# A nanobody against a Bacteroidales lipocalin family protein

A glutamate on one strand of the target, a lipocalin family protein from Bacteroidales, stood out as a charged residue beside a patch of valine, methionine and tyrosine side chains. A series of nanobody (VHH) variants was compared at this site. All structures and binding effects described here were predicted by computation, and none was measured.

Target sequence: MENITGKWTFNEEFECGTDKGFAYLEQNGERVVGYLEYEECIEDESPFMVRQMVEGTIKGNKIYLKGVEVLSPEGEPLPNYNLDTLEGTYTHEKKIVGHSYDSEDICGVFVMSREE

Starting nanobody: QVQLQESGGGLVQAGGSLRLSCAASGRFPFIFLMGWYRQAPGKEREFVATISYFGRTDYADSVKGRFTISRDNAKNTVYLQMNSLKPEDTAVYYCAAALLPPTEDLRDEEAFQYWGQGTQVTVSS

The predicted pose of the binder on its target:
């Protein structure tokens, strides 16, 4: 598995909506920190931006990310916003693909692709 | 929500050394990027150095080889070791921090959301 430090496109689908944007990751050994920034579109609602700081671990080709804080555009914490857990696999095609879960057990499927 | 406190500035002879420190305090899970900028009287503020959370660095060409940036994530503190100082290094040095990573350019001044008050460094000939 190559070092995953860098900017990735981020696309996620879940039952009632989609997320499209970017993931920014920095890896050091088995540790990773990062930041997700994406537009979330939920059926019958206006789209909105989500900014979520994440941290996690890498084991083999498996990548585990947990949300630690969601931020407003001004950088203020949003403590009542649901945090995500992402469990992904670094694939042969050099993508990170996997599932996401929030605290309400809403499950999504995500794909991250390297942006050059 | 992030306050930056610089220290270590002062007067030094050309060829000498100084070590700047900047401690971050406030409410944050971690700070992705910390760095140093400087501004001499009558000039625009210019990039000096940056360091990422895990220690990736970038330096202005004018200081590369003489200055070393480092950080201690347990103390939320960034350091700038300045060696072989020259009179043209005289400036107010500002600490900067970004909770969110810049999207493309680690030198992009607009990516930094928080700035210190500055500390004067004066290099005499």

Numbering runs sequentially along each chain and follows no antibody scheme. In the starting model, S52, Y53 and F54 of the binder's CDR2 loop were hydrogen-bonded to that glutamate, E26. In CDR1, P29 and F30 lay against target M53, while L100, P101 and T103 of CDR3 together covered target Y24, Y35 and L71. Each design was made from the best so far, the incumbent, and compared with it.

## F30R

When F30R was introduced in CDR1, the predicted verdict for binding was impairment. The phenylalanine had rested on target V33 and M53, whereas the arginine variant could not be placed reliably. A charged group probably suited this nonpolar patch poorly.

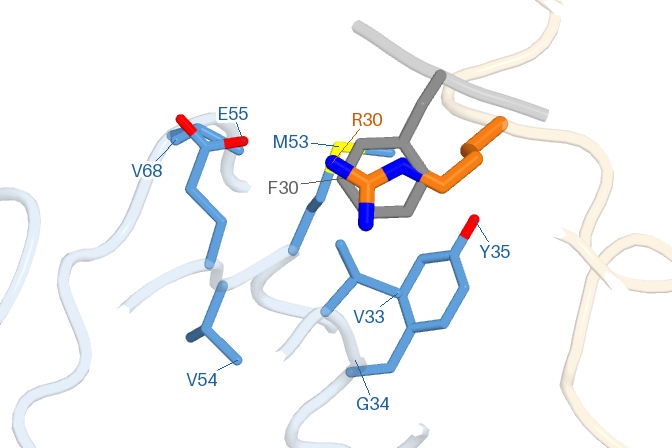
F30R near target V33 and M53, with the old side chain gray, the new one orange and target residues blue. The close-ups each come from a single predicted structure, whose polar contacts are dashed; some don't hold up in repeat predictions, and the text doesn't count them.

## R56H

For the R56H variant, predicted binding persisted essentially unchanged. This CDR2 arginine had only grazed target T5 and E26, so there may have been little to lose. The histidine variant's placement was uncertain, and the starting design remained the incumbent.

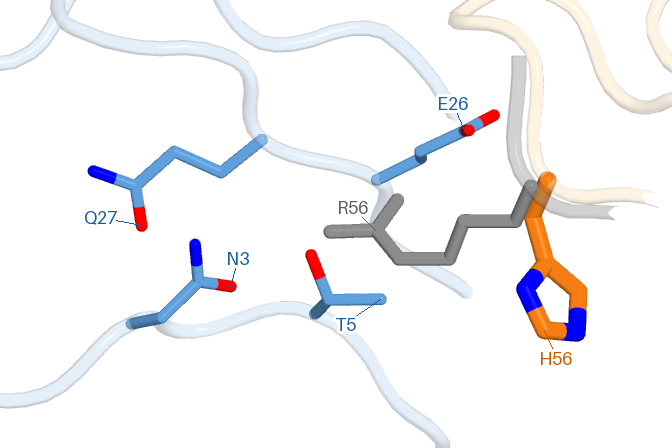
R56H beside target T5, E26 and Q27.

## Y53R

Y53R, in CDR2, amounted to a downgrade in modelled binding. The tyrosine had leaned on target V33 and shared a backbone hydrogen bond with E26. No dependable arrangement emerged with arginine. Although its charge might seem to complement the glutamate, the ring's cover of the valine was plausibly worth more.

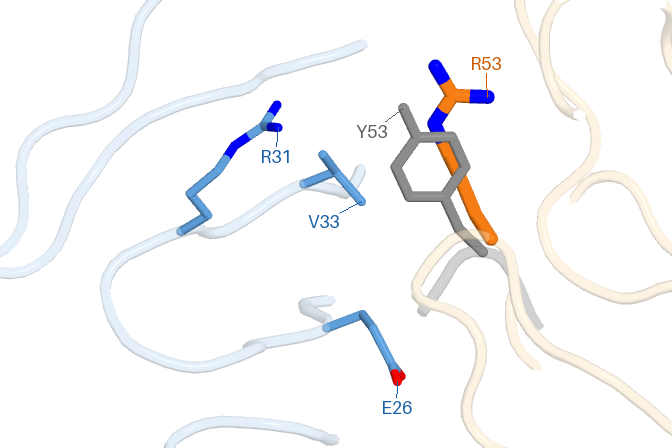
Y53R with target E26, R31 and V33.

## S52D+L100V

With S52D+L100V in place, the computed verdict was weaker binding. In CDR2, S52 had hydrogen-bonded to target E26, and in CDR3, L100 had touched target Y35 and L71. The variant gave no trustworthy complex. Aspartate could have repelled the glutamate, and valine could have fallen short of the leucine's partners, but the effects were not separated.

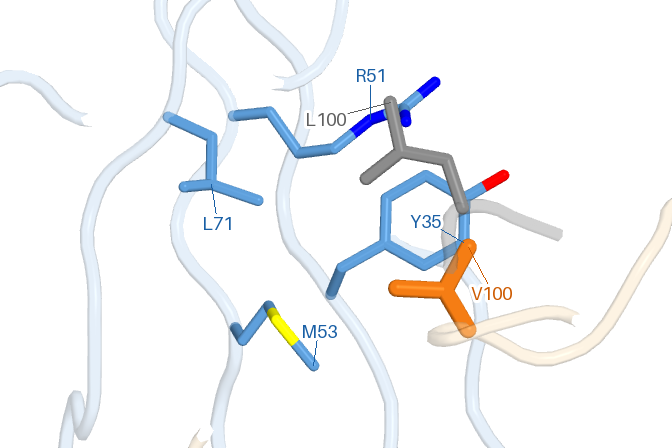
L100V among target Y35, R51, M53 and L71.

## T103M

For the T103M variant, predicted binding improved greatly, and it became the incumbent. The CDR3 threonine had sat against target Y24, while the longer, less polar methionine merely brushed Y24 and K7. These light contacts did not account for so large a gain.

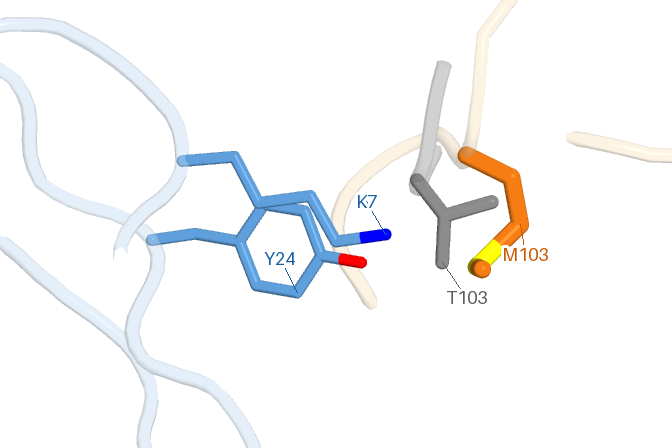
T103M next to target K7 and Y24.

## L100Y+P101V

L100Y+P101V, both in CDR3, counted as an upgrade to expected binding and was carried forward. Y100 kept the leucine's contacts with target Y35, L71 and G75 and also reached R51, whose flat, charged group can pair well with an aromatic ring. P101 had lain against target Y24 and Y35; V101 instead made a backbone hydrogen bond to Y35, perhaps because removing proline freed an amide hydrogen. Nearby, binder L99 gained contact with target M53 as binder F32 lost it. Either replacement, or both, could have supplied the benefit.

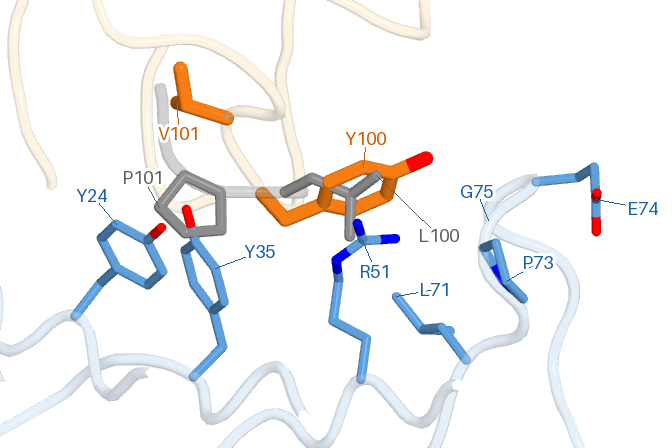
L100Y+P101V with target Y24, Y35, R51, L71 and G75.

## F30V+L99Y

When F30V+L99Y was introduced, the predicted verdict was severe impairment. F30 in CDR1 had contacted target V33, M53 and E55, and L99 in CDR3 had contacted M53 and L71. The variant had no well-defined position on the target. Shrinking one side chain while enlarging the other may have spoiled the fit around their shared methionine.

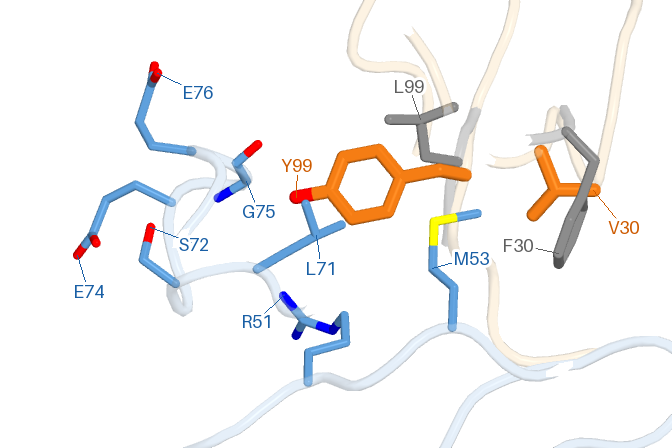
F30V+L99Y laid onto the earlier design's pose, near target R51, M53 and L71.

## F32L+L33F

For the F32L+L33F variant, modelled binding improved, making it the new incumbent. In CDR1, F32 had rested against target G34 and Y35, while L33 had lacked a steady partner. After the exchange, L32 met target Y24 and Y35, and F33 also settled against Y24. Moving the ring along by one position apparently covered the tyrosines better, though the credit belonged to the pair.

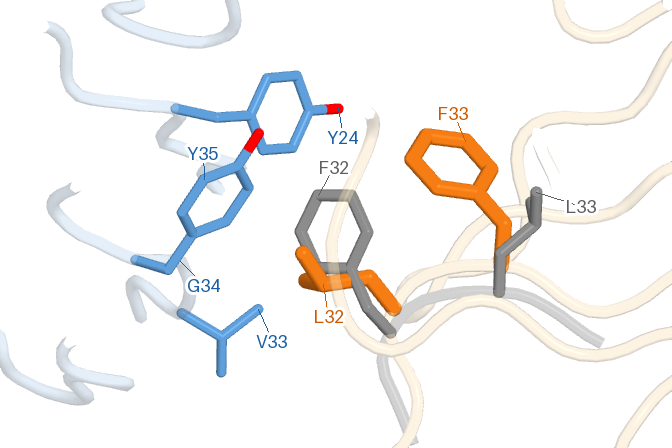
F32L+L33F beside target Y24, V33, G34 and Y35.

## S52H+R56I

S52H+R56I represented a steep downgrade in predicted binding. In the incumbent's CDR2, S52 hydrogen-bonded to target E26, and R56 by now formed a salt bridge with E26 and a hydrogen bond to Y24. The variant could not be positioned with confidence. Isoleucine could supply neither of the arginine's polar interactions, and histidine may have crowded the serine's place.

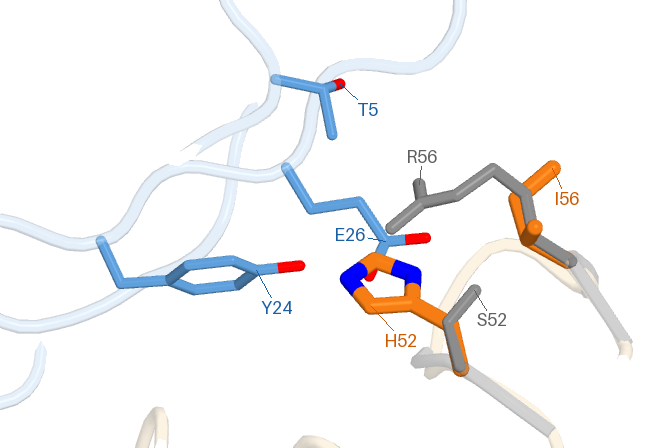
S52H+R56I superimposed on the earlier design's pose, with target T5, Y24 and E26.

## V101D

With V101D introduced in CDR3, the computed verdict for binding was no appreciable change. Aspartate preserved the backbone hydrogen bond to target Y35, and binder E104 gained contact with target K7. Tolerance of such different side chains suggested that this position worked mainly through its backbone. Valine was retained.

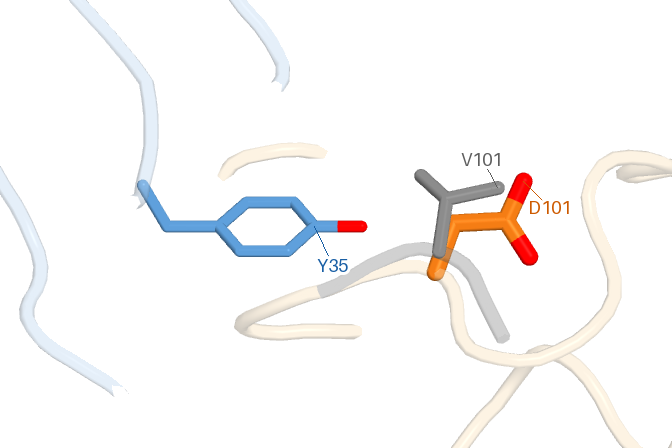
V101D alongside target Y35.

## F54L

For the F54L variant, predicted binding deteriorated sharply. The CDR2 phenylalanine had spread across target E26, Q27, N28, R31 and V33, with a backbone hydrogen bond to E26. Leucine kept these interactions, adding contact with V32 and a backbone hydrogen bond to N28.

The nanobody shifted, however. Its P29 left target V68 and E69, and its F30 traded target V54 for G34. Binder R27 gained a hydrogen bond to the backbone of target G75, and binder Y100 reached target Y24. The flat ring may have seated the whole binder in a way that these new contacts could not make up for.

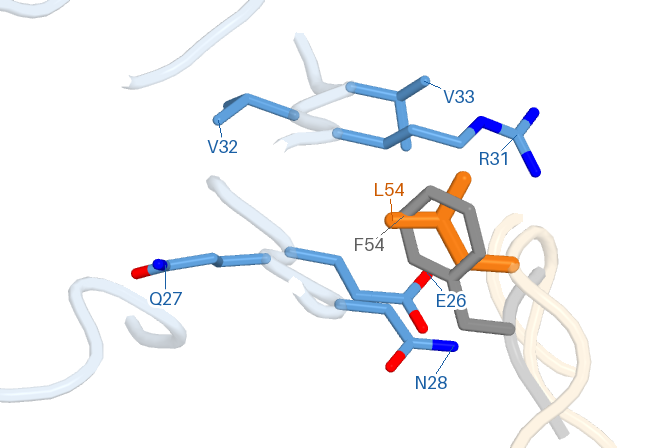
F54L against target E26, Q27, N28, R31, V32 and V33.

## F30Y+L32Y

F30Y+L32Y, in CDR1, was a downgrade to expected binding. Y30 stayed on target V33 and M53 and formed hydrogen bonds to the backbone of G34 and V54. Y32 kept target Y35 but exchanged Y24 for V33 and G34, and binder F33 lost Y24 as well. Uncovering that tyrosine may have outweighed the added hydrogen bonds, although neither replacement was tested alone.

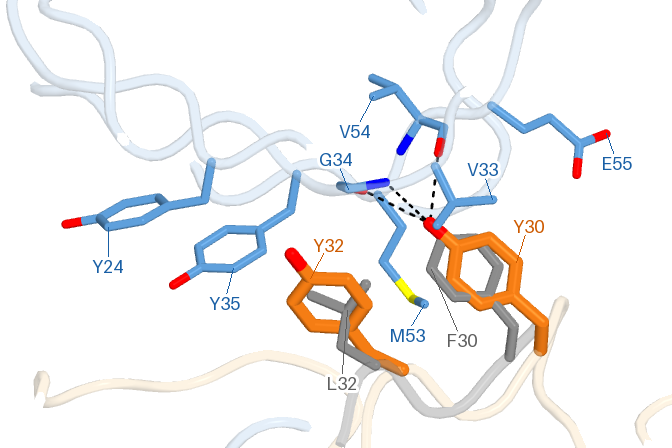
F30Y+L32Y with target Y24, V33, G34, Y35, M53 and V54.

## S52T

When S52T was introduced in CDR2, the predicted verdict was much the same binding. Threonine maintained the hydrogen bond to target E26, consistent with a small hydroxyl-bearing residue being sufficient here. Binder L32 moved from target Y24 to V33, and binder R27 parted from target P77. The incumbent kept its serine.

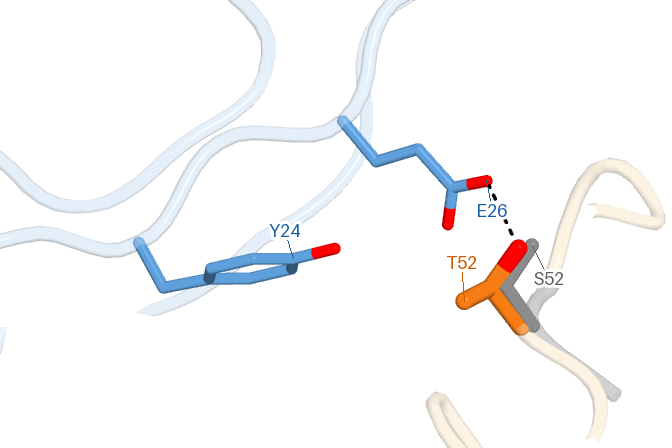
S52T near target Y24 and E26.

## F28N+S52H

For the F28N+S52H variant, computed binding deteriorated greatly. F28 in CDR1 had only skimmed target E69, whereas S52 had hydrogen-bonded to target E26. No reliable complex was obtained. Histidine at position 52 had now appeared in two heavy losses, which made it the likelier cause without clearing F28N.

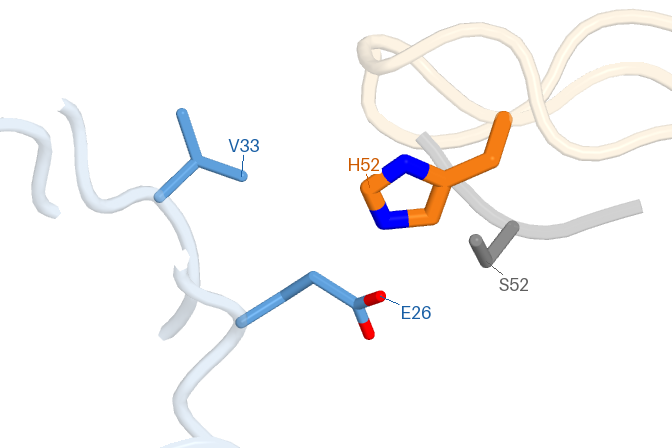
S52H beside target E26 and V33.

## L99V

L99V came out as a downgrade in modelled binding. The CDR3 leucine had spanned target M53 and L71, but valine touched only M53, presumably because it was too short to reach both. Binder E104 also moved away from the like charge of target E115, a relief that was evidently insufficient.

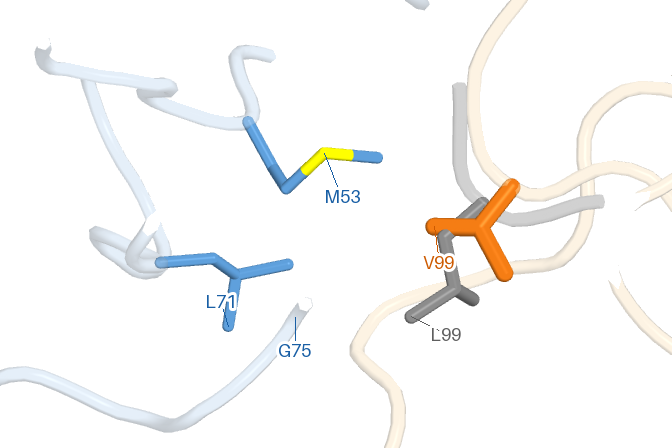
L99V with target M53, L71 and G75.

## F28L+F33I

With F28L+F33I in CDR1, the predicted verdict for binding was a large impairment. Position 28 swapped a glancing contact with target E69 for an equally faint one with L71. F33 had lain against target Y24, while I33 found no lasting partner. Losing that aromatic contact was a plausible cause, though F28 may also have helped to shape the loop.

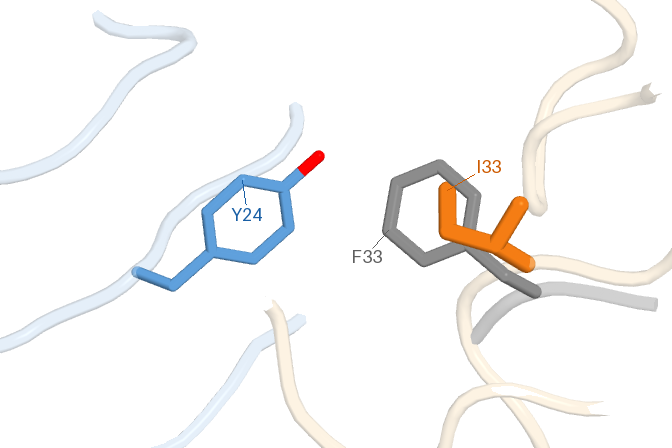
F33I near target Y24.

## What the target wants from a binder

The best design overall carried F32L+L33F+L100Y+P101V+T103M. It was predicted to bind far better than the start, and its interface was modelled with confidence.

Final nanobody: QVQLQESGGGLVQAGGSLRLSCAASGRFPFILFMGWYRQAPGKEREFVATISYFGRTDYADSVKGRFTISRDNAKNTVYLQMNSLKPEDTAVYYCAAALYVPMEDLRDEEAFQYWGQGTQVTVSS

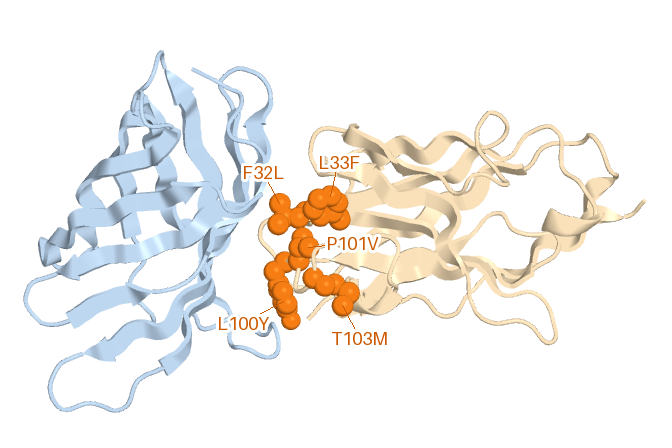
The whole final complex, with the target pale blue, the binder pale orange and side chains that differ from the start as orange spheres.

Around target E26, the predictions favored serine or threonine at binder position 52 and aromatic rings at 53 and, especially, 54. Arginine at 56 supplied a complementary charge, though its separate value was not established. Over target V33, M53 and L71, they favored nonpolar side chains with enough reach: phenylalanine at binder position 30 and leucine at 99.

Around target Y24 and Y35, the preferred binder combinations were leucine at 32 with phenylalanine at 33, and tyrosine at 100 with a residue at 101 able to hydrogen-bond through its backbone. Methionine at 103 was strongly favored over threonine, for reasons the contacts left open.

The predictions argued against arginine at binder positions 30 and 53, leucine at 54 and a shorter side chain at 99. Less directly, paired replacements cautioned against histidine or aspartate at 52 and against pulling CDR1 away from target Y24.